# Exploring side-chain changes in a minibinder for a bacterial STAS/SEC14 protein

The target is a bacterial STAS/SEC14 domain-containing protein.

Target sequence: MSALHGLTIEIDRDRNDFFMEIKAIGTLTHADYEKITPIIDEALEGVTVPIVNVYIDGTEFDGWQLQAAWDDLKIGLKHGKKFDKVALYGNQHWQEVMSKIGSWFVSGEVRYFDDPLEALAWLRG

Starting binder sequence: EEEEEEMVLIIERVELRDKNGELLSMRRRITLLSLSSSSSSSSSYEYEVIKEIRTRYERGGFTYEYYSLREVVRRRRQ

Co-folded model of the target and the binder:
């Protein structure tokens, strides 16, 4: 049987505020990363030093197909963007990669949450 | 080739601009999903655009633009 994998991403800009919601599904591949990264980069272009808050839902995340292939620079390291708060919400598999994901957001505060309501409340405040 | 891999990419973009063309708000949604259990180490893919929609609506000095793209991605055989 085939297995579902991939990403859904929503980026909202309202005036000067950016909010990014990412949901990871299944076992992510290098192709998933290669296809999605330039689209995120383009969505954040045109703003001098955007400030971005991020919510990442890893509840359906099962890991990376090839861990070494994902060691390249990620969102936070490739751009001069300022990430303010990054909330990680997920399952047991999420905890295995949490420190690695956190390192991608070098300019912001990253926290792990067991409860999405707490995560969203923290992102607002 | 025992399995045919299909990836679906859906991109939606909504923009609202004022009478001077300034971007007031924007939403972009990206969905990338695949149904496959095969190994993908050979990473060769073909892309086909299935549907592309552009809509523009102007009212009261505001411009509302919608863009949607649906694209199918298949693993290249051989």

Every structure and binding outcome here is a computed prediction, with no experimental measurement behind it.

## Ser36Ala

Ser36Ala is predicted to leave affinity for the target about as it is. Binder Ser36 lies in the second strand and forms a backbone hydrogen bond with target Ala3. Alanine keeps that bond, which needs no particular side chain, and its backbone also bonds to target Ser2. The serine hydroxyl seems dispensable, and the starting sequence remains the working design.

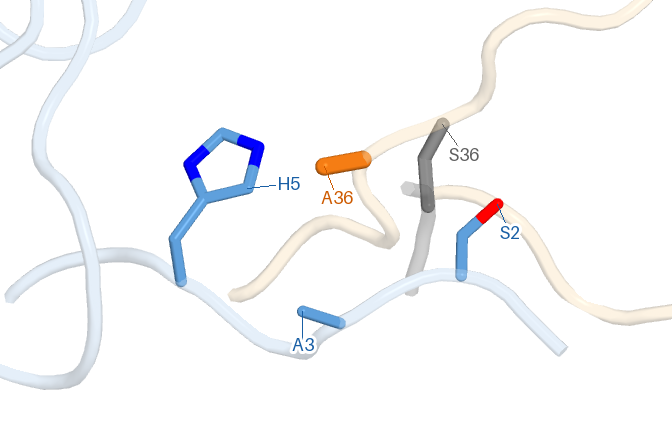
Ser36Ala near target Ser2, Ala3 and His5, with the old side chain in gray, the new one in orange and target residues in blue. Here and below, any dashes link polar atoms that lie close in one sampled model; the description keeps to bonds found in a majority of the models.

## Ser40Gln

In simulations of the complex, the Ser40Gln mutant is predicted to bind about as favorably as the working design. Binder position 40 sits in a loop, where neither serine nor glutamine makes lasting contact with the target. The longer side chain apparently finds no partner, and the change is not kept.

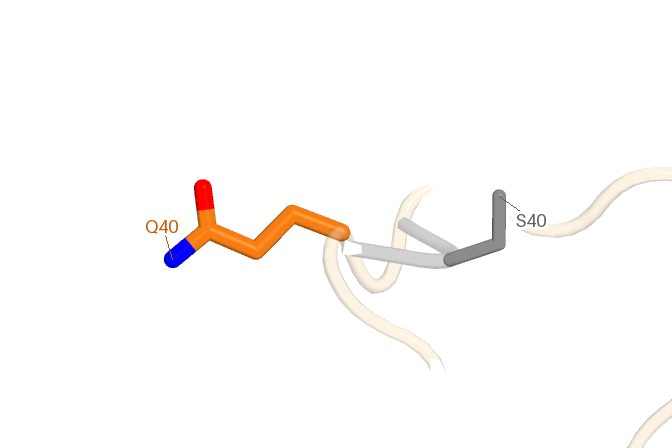
Ser40Gln, with the old binder laid onto the new pose and no target residue near enough to draw.

## Thr31Tyr and Leu35Tyr

In this binder, Thr31Tyr with Leu35Tyr reduces predicted binding. Both positions belong to the second strand, where Thr31 rests against target Thr8 and Leu35 against target Leu4. The mutant cannot be placed reliably on the target, so its contacts are unknown. Bulky aromatic rings may crowd the paired strands, though either change could be responsible. Both are dropped.

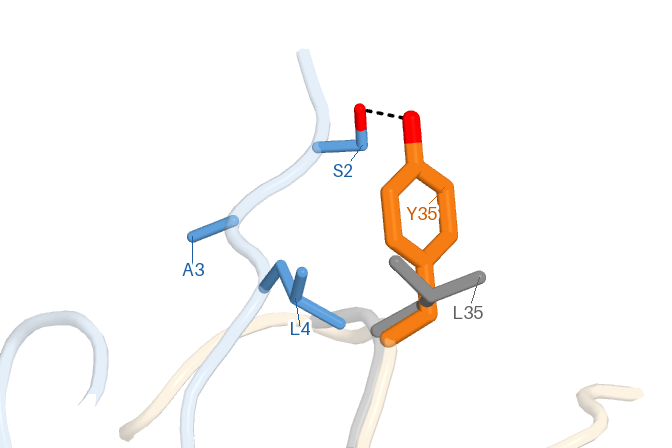
Leu35Tyr beside target Ser2, Ala3 and Leu4.

## Leu33Asp

Leu33Asp is expected to weaken affinity for the target sharply. Binder Leu33, in the second strand, makes a hydrophobic contact with target Leu4, whereas the aspartate mutant has no dependable bound arrangement. A likely reason is that a short, charged side chain gives up nonpolar packing and is costly to strip of water beside a leucine. Leu33 stays.

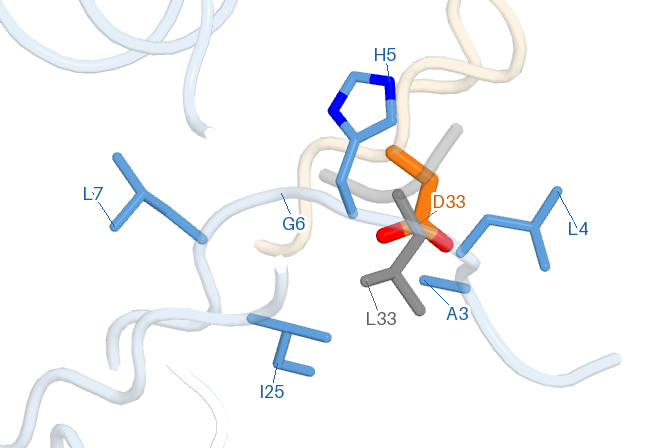
Leu33Asp with target Leu4, Gly6, Leu7 and Ile25 among its neighbors.

## Leu32Gly

In the modelled complex, the Leu32Gly mutant binds less favorably than the working design. Binder Leu32 pairs its backbone with target Leu7 and lays its side chain against Asp32 and Lys35 of the target helix. Glycine keeps the backbone bond but loses the helix contacts, and its flexibility may also loosen the strand. A new contact between binder Leu35 and target Ala3 does not compensate, so leucine is retained.

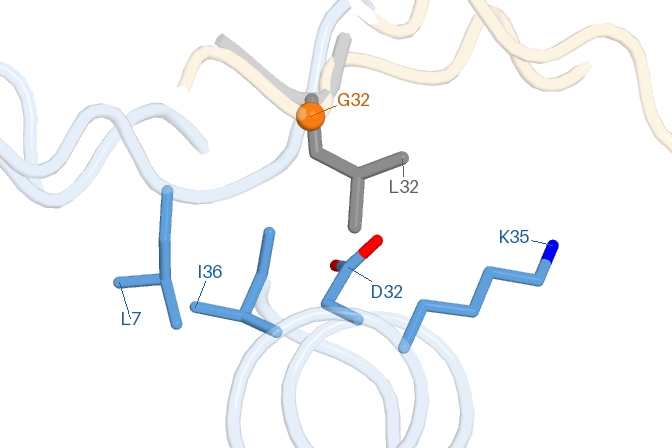
Leu32Gly with target Leu7, Asp32, Lys35 and Ile36.

## Leu32Gln and Ser34Asn

Combining Leu32Gln with Ser34Asn lowers computed binding. In the working design, Leu32 reaches the target helix, while Ser34 lies against target His5 and bonds to its backbone. The mutant's placement is too uncertain to assign new contacts. A polar amide may be a poor substitute for leucine beside the helix, but this pair cannot separate that effect from the asparagine's. Neither change is kept.

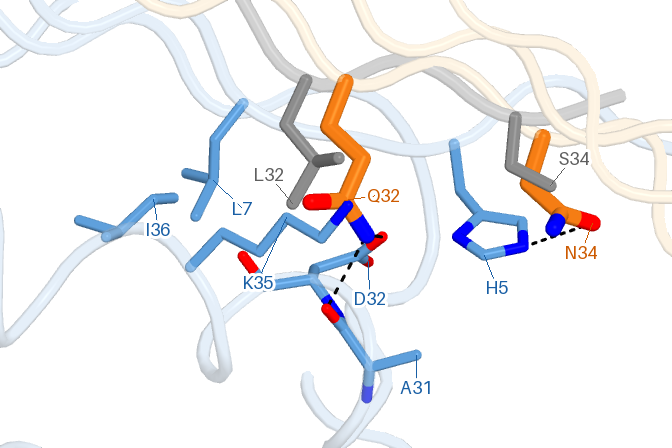
Leu32Gln and Ser34Asn near target His5, Leu7, Asp32 and Lys35.

## Glu5Asp and Leu33Val

Glu5Asp together with Leu33Val is predicted to weaken affinity. Binder Glu5, in the first strand, only grazes target His5, while binder Leu33 sits against target Leu4. No trustworthy pose emerges once both side chains are shortened. Valine is hydrophobic but may lack the reach of leucine, although a contribution from Glu5Asp cannot be excluded. The working design is unchanged.

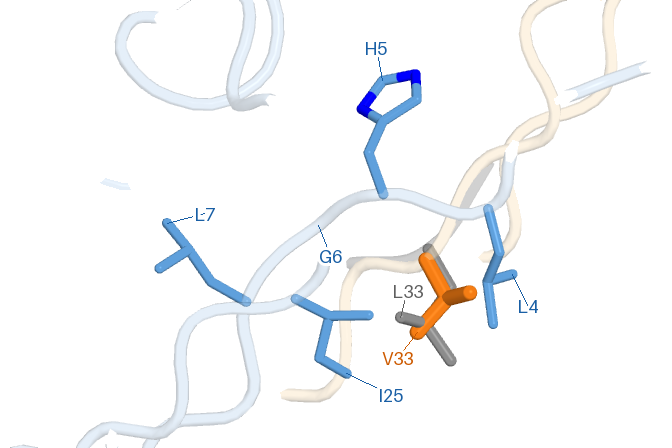
Leu33Val with target Leu4, His5, Gly6, Leu7 and Ile25.

## Leu23Val and Ser38Pro

In simulations, the mutant carrying Leu23Val and Ser38Pro is predicted to bind more favorably than the working design. Binder residue 23, in a loop, leans on target Arg13 as either leucine or valine. At the far end of the second strand, Ser38 has no stable partner, and proline only brushes target Thr29. These contacts do little to explain the gain. Proline might help by restricting the backbone, but neither change can be credited alone. Both enter the working design.

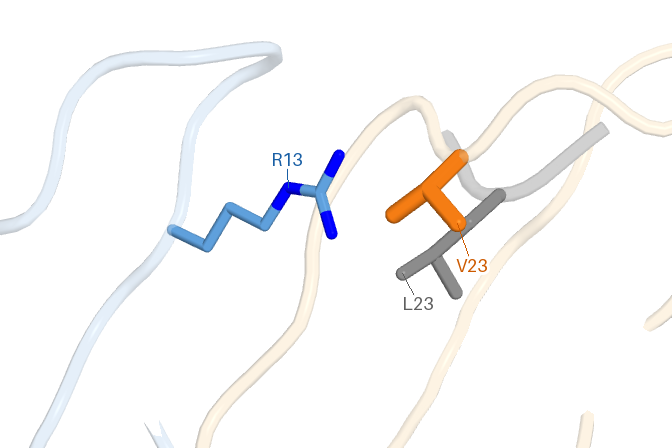
Leu23Val beside target Arg13.

## Pro38Lys

In this binder, Pro38Lys does not appreciably alter predicted binding. Lysine loses proline's faint touch on target Thr29 and finds no lasting partner, while binder Met7 gains a contact with target Lys35. This tolerance suggests that the proline ring is not uniquely suited to the position. The working design keeps Pro38.

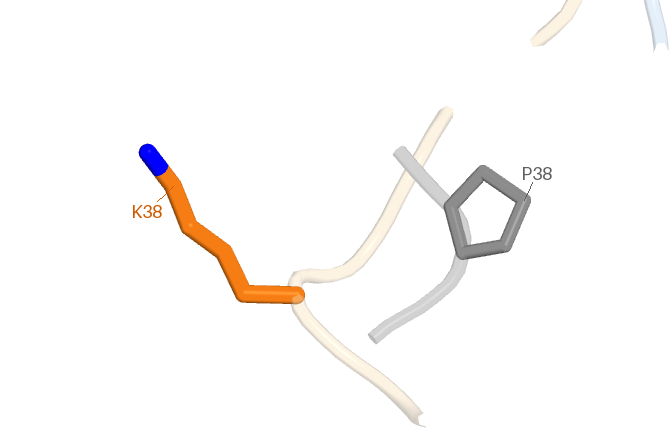
Pro38Lys, with the old binder superimposed on the new pose and no target residue close enough to show.

## Leu9Phe and Leu24Thr

Leu9Phe with Leu24Thr is expected to weaken affinity greatly. Binder Leu9 reaches from the first strand to the target helix at Ile39, and binder Leu24 pairs its backbone with target Arg15. The mutant yields no reliable complex. Phenylalanine may be too bulky against the helix, or threonine may disturb the end of the strand pairing. Both changes are discarded.

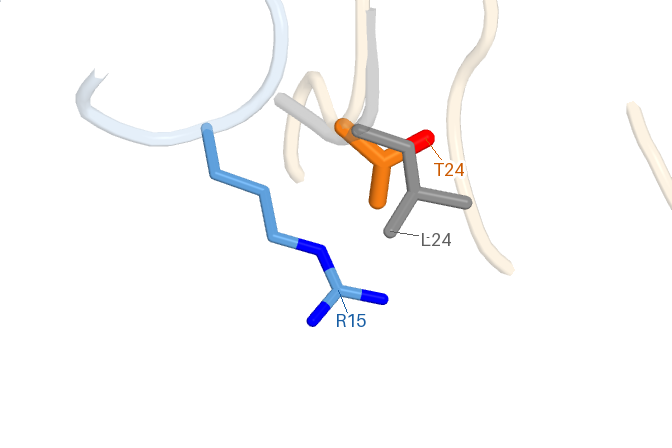
Leu24Thr beside target Arg15.

## Leu35Met

Modelled with the target, the Leu35Met mutant binds about as well as the working design. At this stage binder Leu35 makes a backbone hydrogen bond with target Ala3, whereas methionine instead nestles against target Ala3 and Leu4. A flexible hydrophobic side chain of similar size appears to be an even trade, and Leu35 remains.

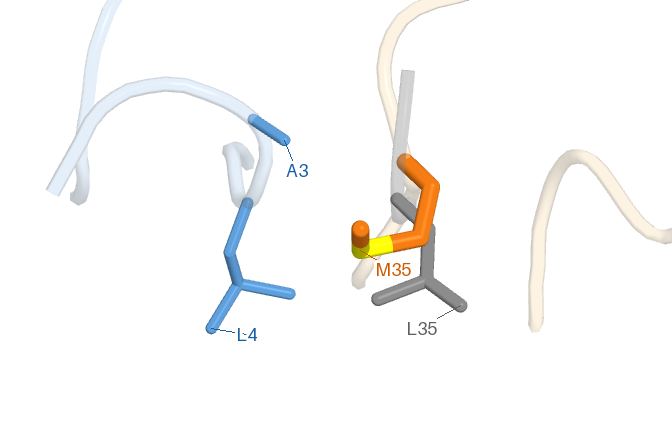
Leu35Met next to target Ala3 and Leu4.

## Ser34Asn

On its own, Ser34Asn reduces predicted binding. Asparagine preserves both the backbone bond and the packing with target His5, so the local contacts do not explain the loss. Farther away, binder Leu9 loses contact with target Ile39, which may reflect a shift in how the binder sits. Ser34Asn could therefore have contributed to the earlier decline with Leu32Gln. Serine is retained.

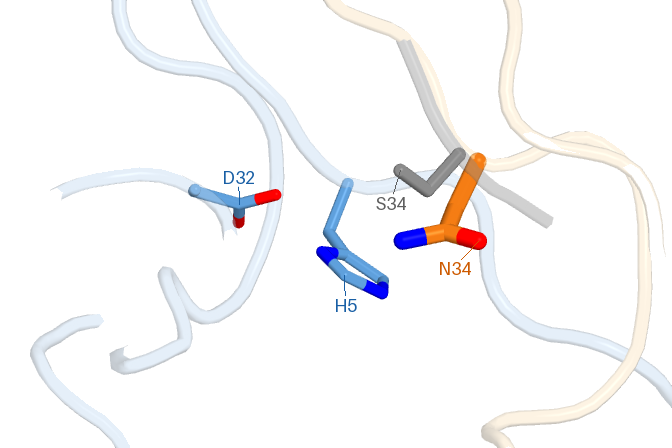
Ser34Asn with target His5 and Asp32.

## Arg28Met

Arg28Met is predicted to improve affinity for the target. Binder Arg28, in the second strand, bonds to the backbone of target Ile11, forms a salt bridge with target Glu42 and touches target Ala43. Methionine keeps only the backbone bond, so no added contact accounts for the gain. One possibility is that the largely nonpolar surface between the target's strand and helix accommodates a slim side chain more easily than arginine's broad guanidinium group. Met28 joins the working design.

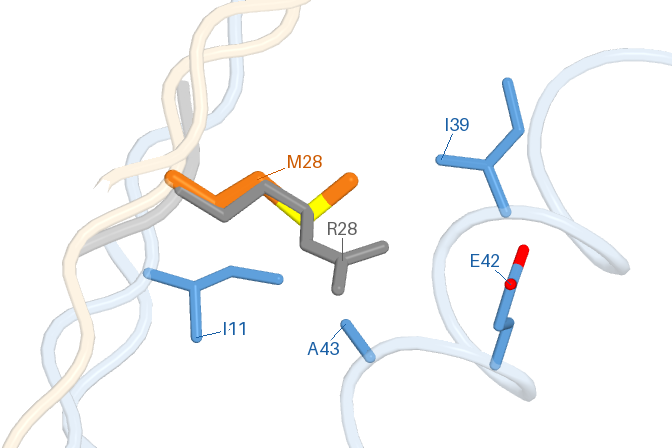
Arg28Met among target Ile11, Ile39, Glu42 and Ala43.

## Arg27His and Leu33Phe

In the modelled complex, the mutant with Arg27His and Leu33Phe binds about as favorably as the working design. Binder Arg27 forms salt bridges with target Glu10 and Asp12, which histidine replaces with a hydrogen bond to Asp12. Binder Phe33 meets target Leu4 as leucine does, consistent with a preference for a sizable hydrophobic residue there. The changes may each be neutral or may offset one another, and neither is adopted.

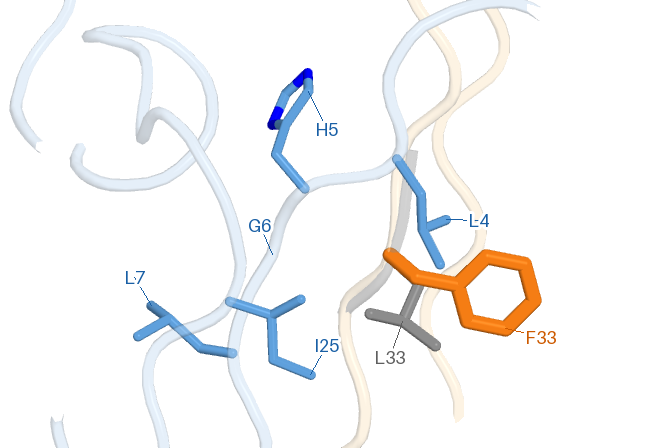
Leu33Phe near target Leu4, His5, Gly6, Leu7 and Ile25.

## Met28Lys and Ser34His

Pairing Met28Lys with Ser34His leaves computed binding essentially unaltered. Binder Lys28 keeps the backbone bond with target Ile11, restores the salt bridge to target Glu42 and bonds to the backbone of target Ile39. Binder His34 retains serine's contacts with target His5 and adds a hydrogen bond to target Asp32.

Elsewhere, binder Met26 and Arg29 gain contacts with target Ala43 and Glu10, respectively, while binder Ser36 loses a hydrogen bond to target His5. The new polar interactions may only repay the cost of taking those groups out of water. Met28 and Ser34 stay.

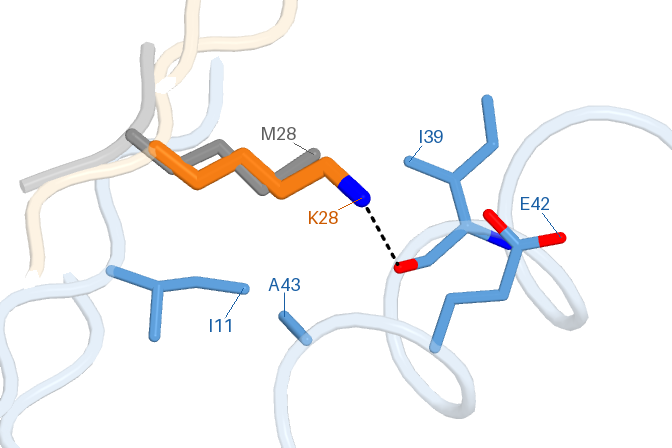
Met28Lys with target Ile11, Ile39, Glu42 and Ala43.

## Ser25Asp

Ser25Asp is expected to leave affinity much as it is. Binder residue 25, in the second strand, only skims target Arg13 before and after the change, and no salt bridge forms despite the opposite charges. Target Glu10 gains a contact with binder Arg29 but loses its salt bridge to binder Arg27, possibly an even exchange. The change is set aside.

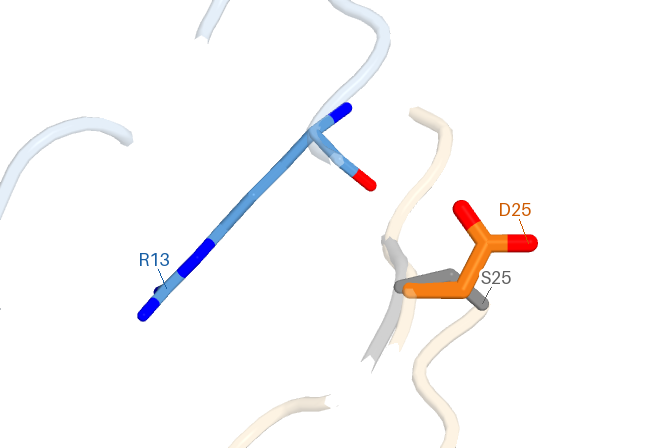
Ser25Asp near target Arg13.

## Met28Leu

In simulations, the Met28Leu mutant is predicted to bind on a par with the working design. Leucine keeps the backbone bond with target Ile11 and adds packing against that residue. Binder Arg29 also gains contact with target Glu10, while binder Leu35 parts from target Ser2. The site seems to accept either nonpolar side chain, and Met28 is kept.

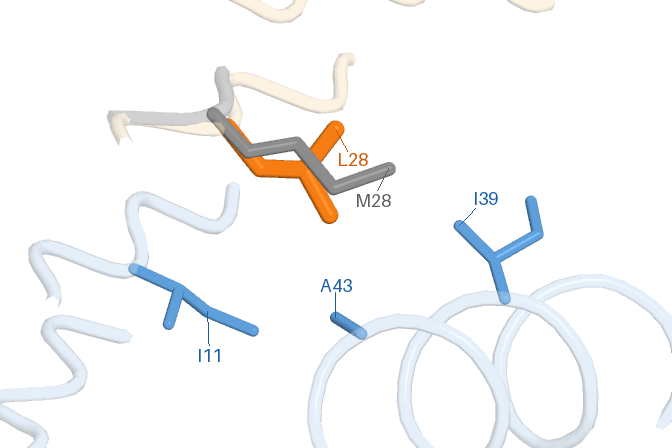
Met28Leu beside target Ile11, Ile39 and Ala43.

## Ser36Thr

In this binder, Ser36Thr boosts predicted binding. Binder Ser36 pairs its backbone with target Ala3 and also hydrogen-bonds to target His5. Threonine keeps only the backbone pairing, so the contacts leave the gain unexplained. Its beta-branched side chain favors extended conformations and may steady the strand, an advantage that the earlier alanine would not offer. Thr36 is carried forward.

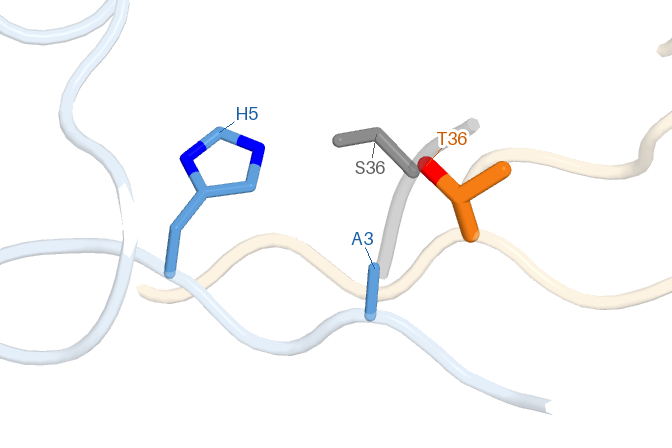
Ser36Thr with target Ala3 and His5.

## The resulting design

The best design combines Leu23Val, Arg28Met, Ser36Thr and Ser38Pro. It is predicted to bind far more favorably than the starting binder, and its interface is modelled with confidence.

Final binder sequence: EEEEEEMVLIIERVELRDKNGEVLSMRMRITLLSLTSPSSSSSSYEYEVIKEIRTRYERGGFTYEYYSLREVVRRRRQ

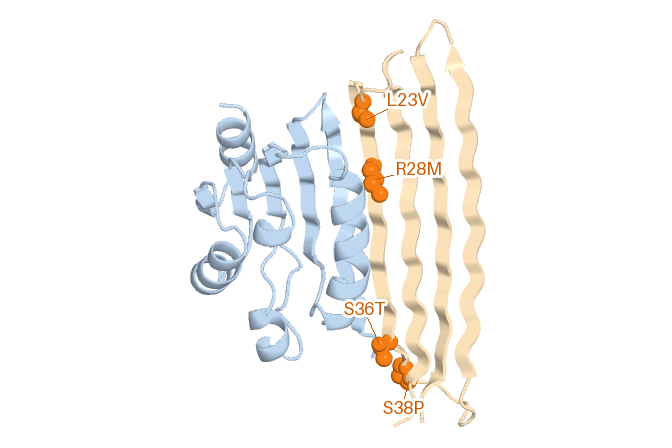
The whole final complex, with the target in pale blue, the binder in pale orange and side chains that differ from the start as orange spheres.

## What this target wants from a binder

The predictions favor a long binder strand paired with the target's N-terminal strand. Binder positions 24, 26, 28, 30, 32, 34 and 36 supply backbone hydrogen bonds running from target Arg15 to Ala3. Hydrophobic side chains extend this interface onto the target helix: binder Leu9, Ile11 and Ile30 meet target Ile39, and binder Leu32 meets target Asp32, Lys35 and Ile36.

Along the binder strand, the models favor methionine or leucine over arginine at 28, leucine at 32, a sizable hydrophobic residue at 33, leucine or methionine at 35, and threonine at 36. Val23 and Pro38 are favored as a pair, though lysine serves about equally at 38. Salt bridges link binder Arg27 to target Glu10 and Asp12, and binder Glu71 to target Lys35, but added polar contacts bring no clear predicted gain in these mutants.

The binder changes to avoid, according to the predictions, are aspartate at 33 above all, then glycine at 32 and asparagine at 34. Leu9Phe with Leu24Thr, Thr31Tyr with Leu35Tyr, and Glu5Asp with Leu33Val are also disfavored, though only as pairs. Overall, the predictions favor keeping the strand pairing intact and preserving the nonpolar packing beside it.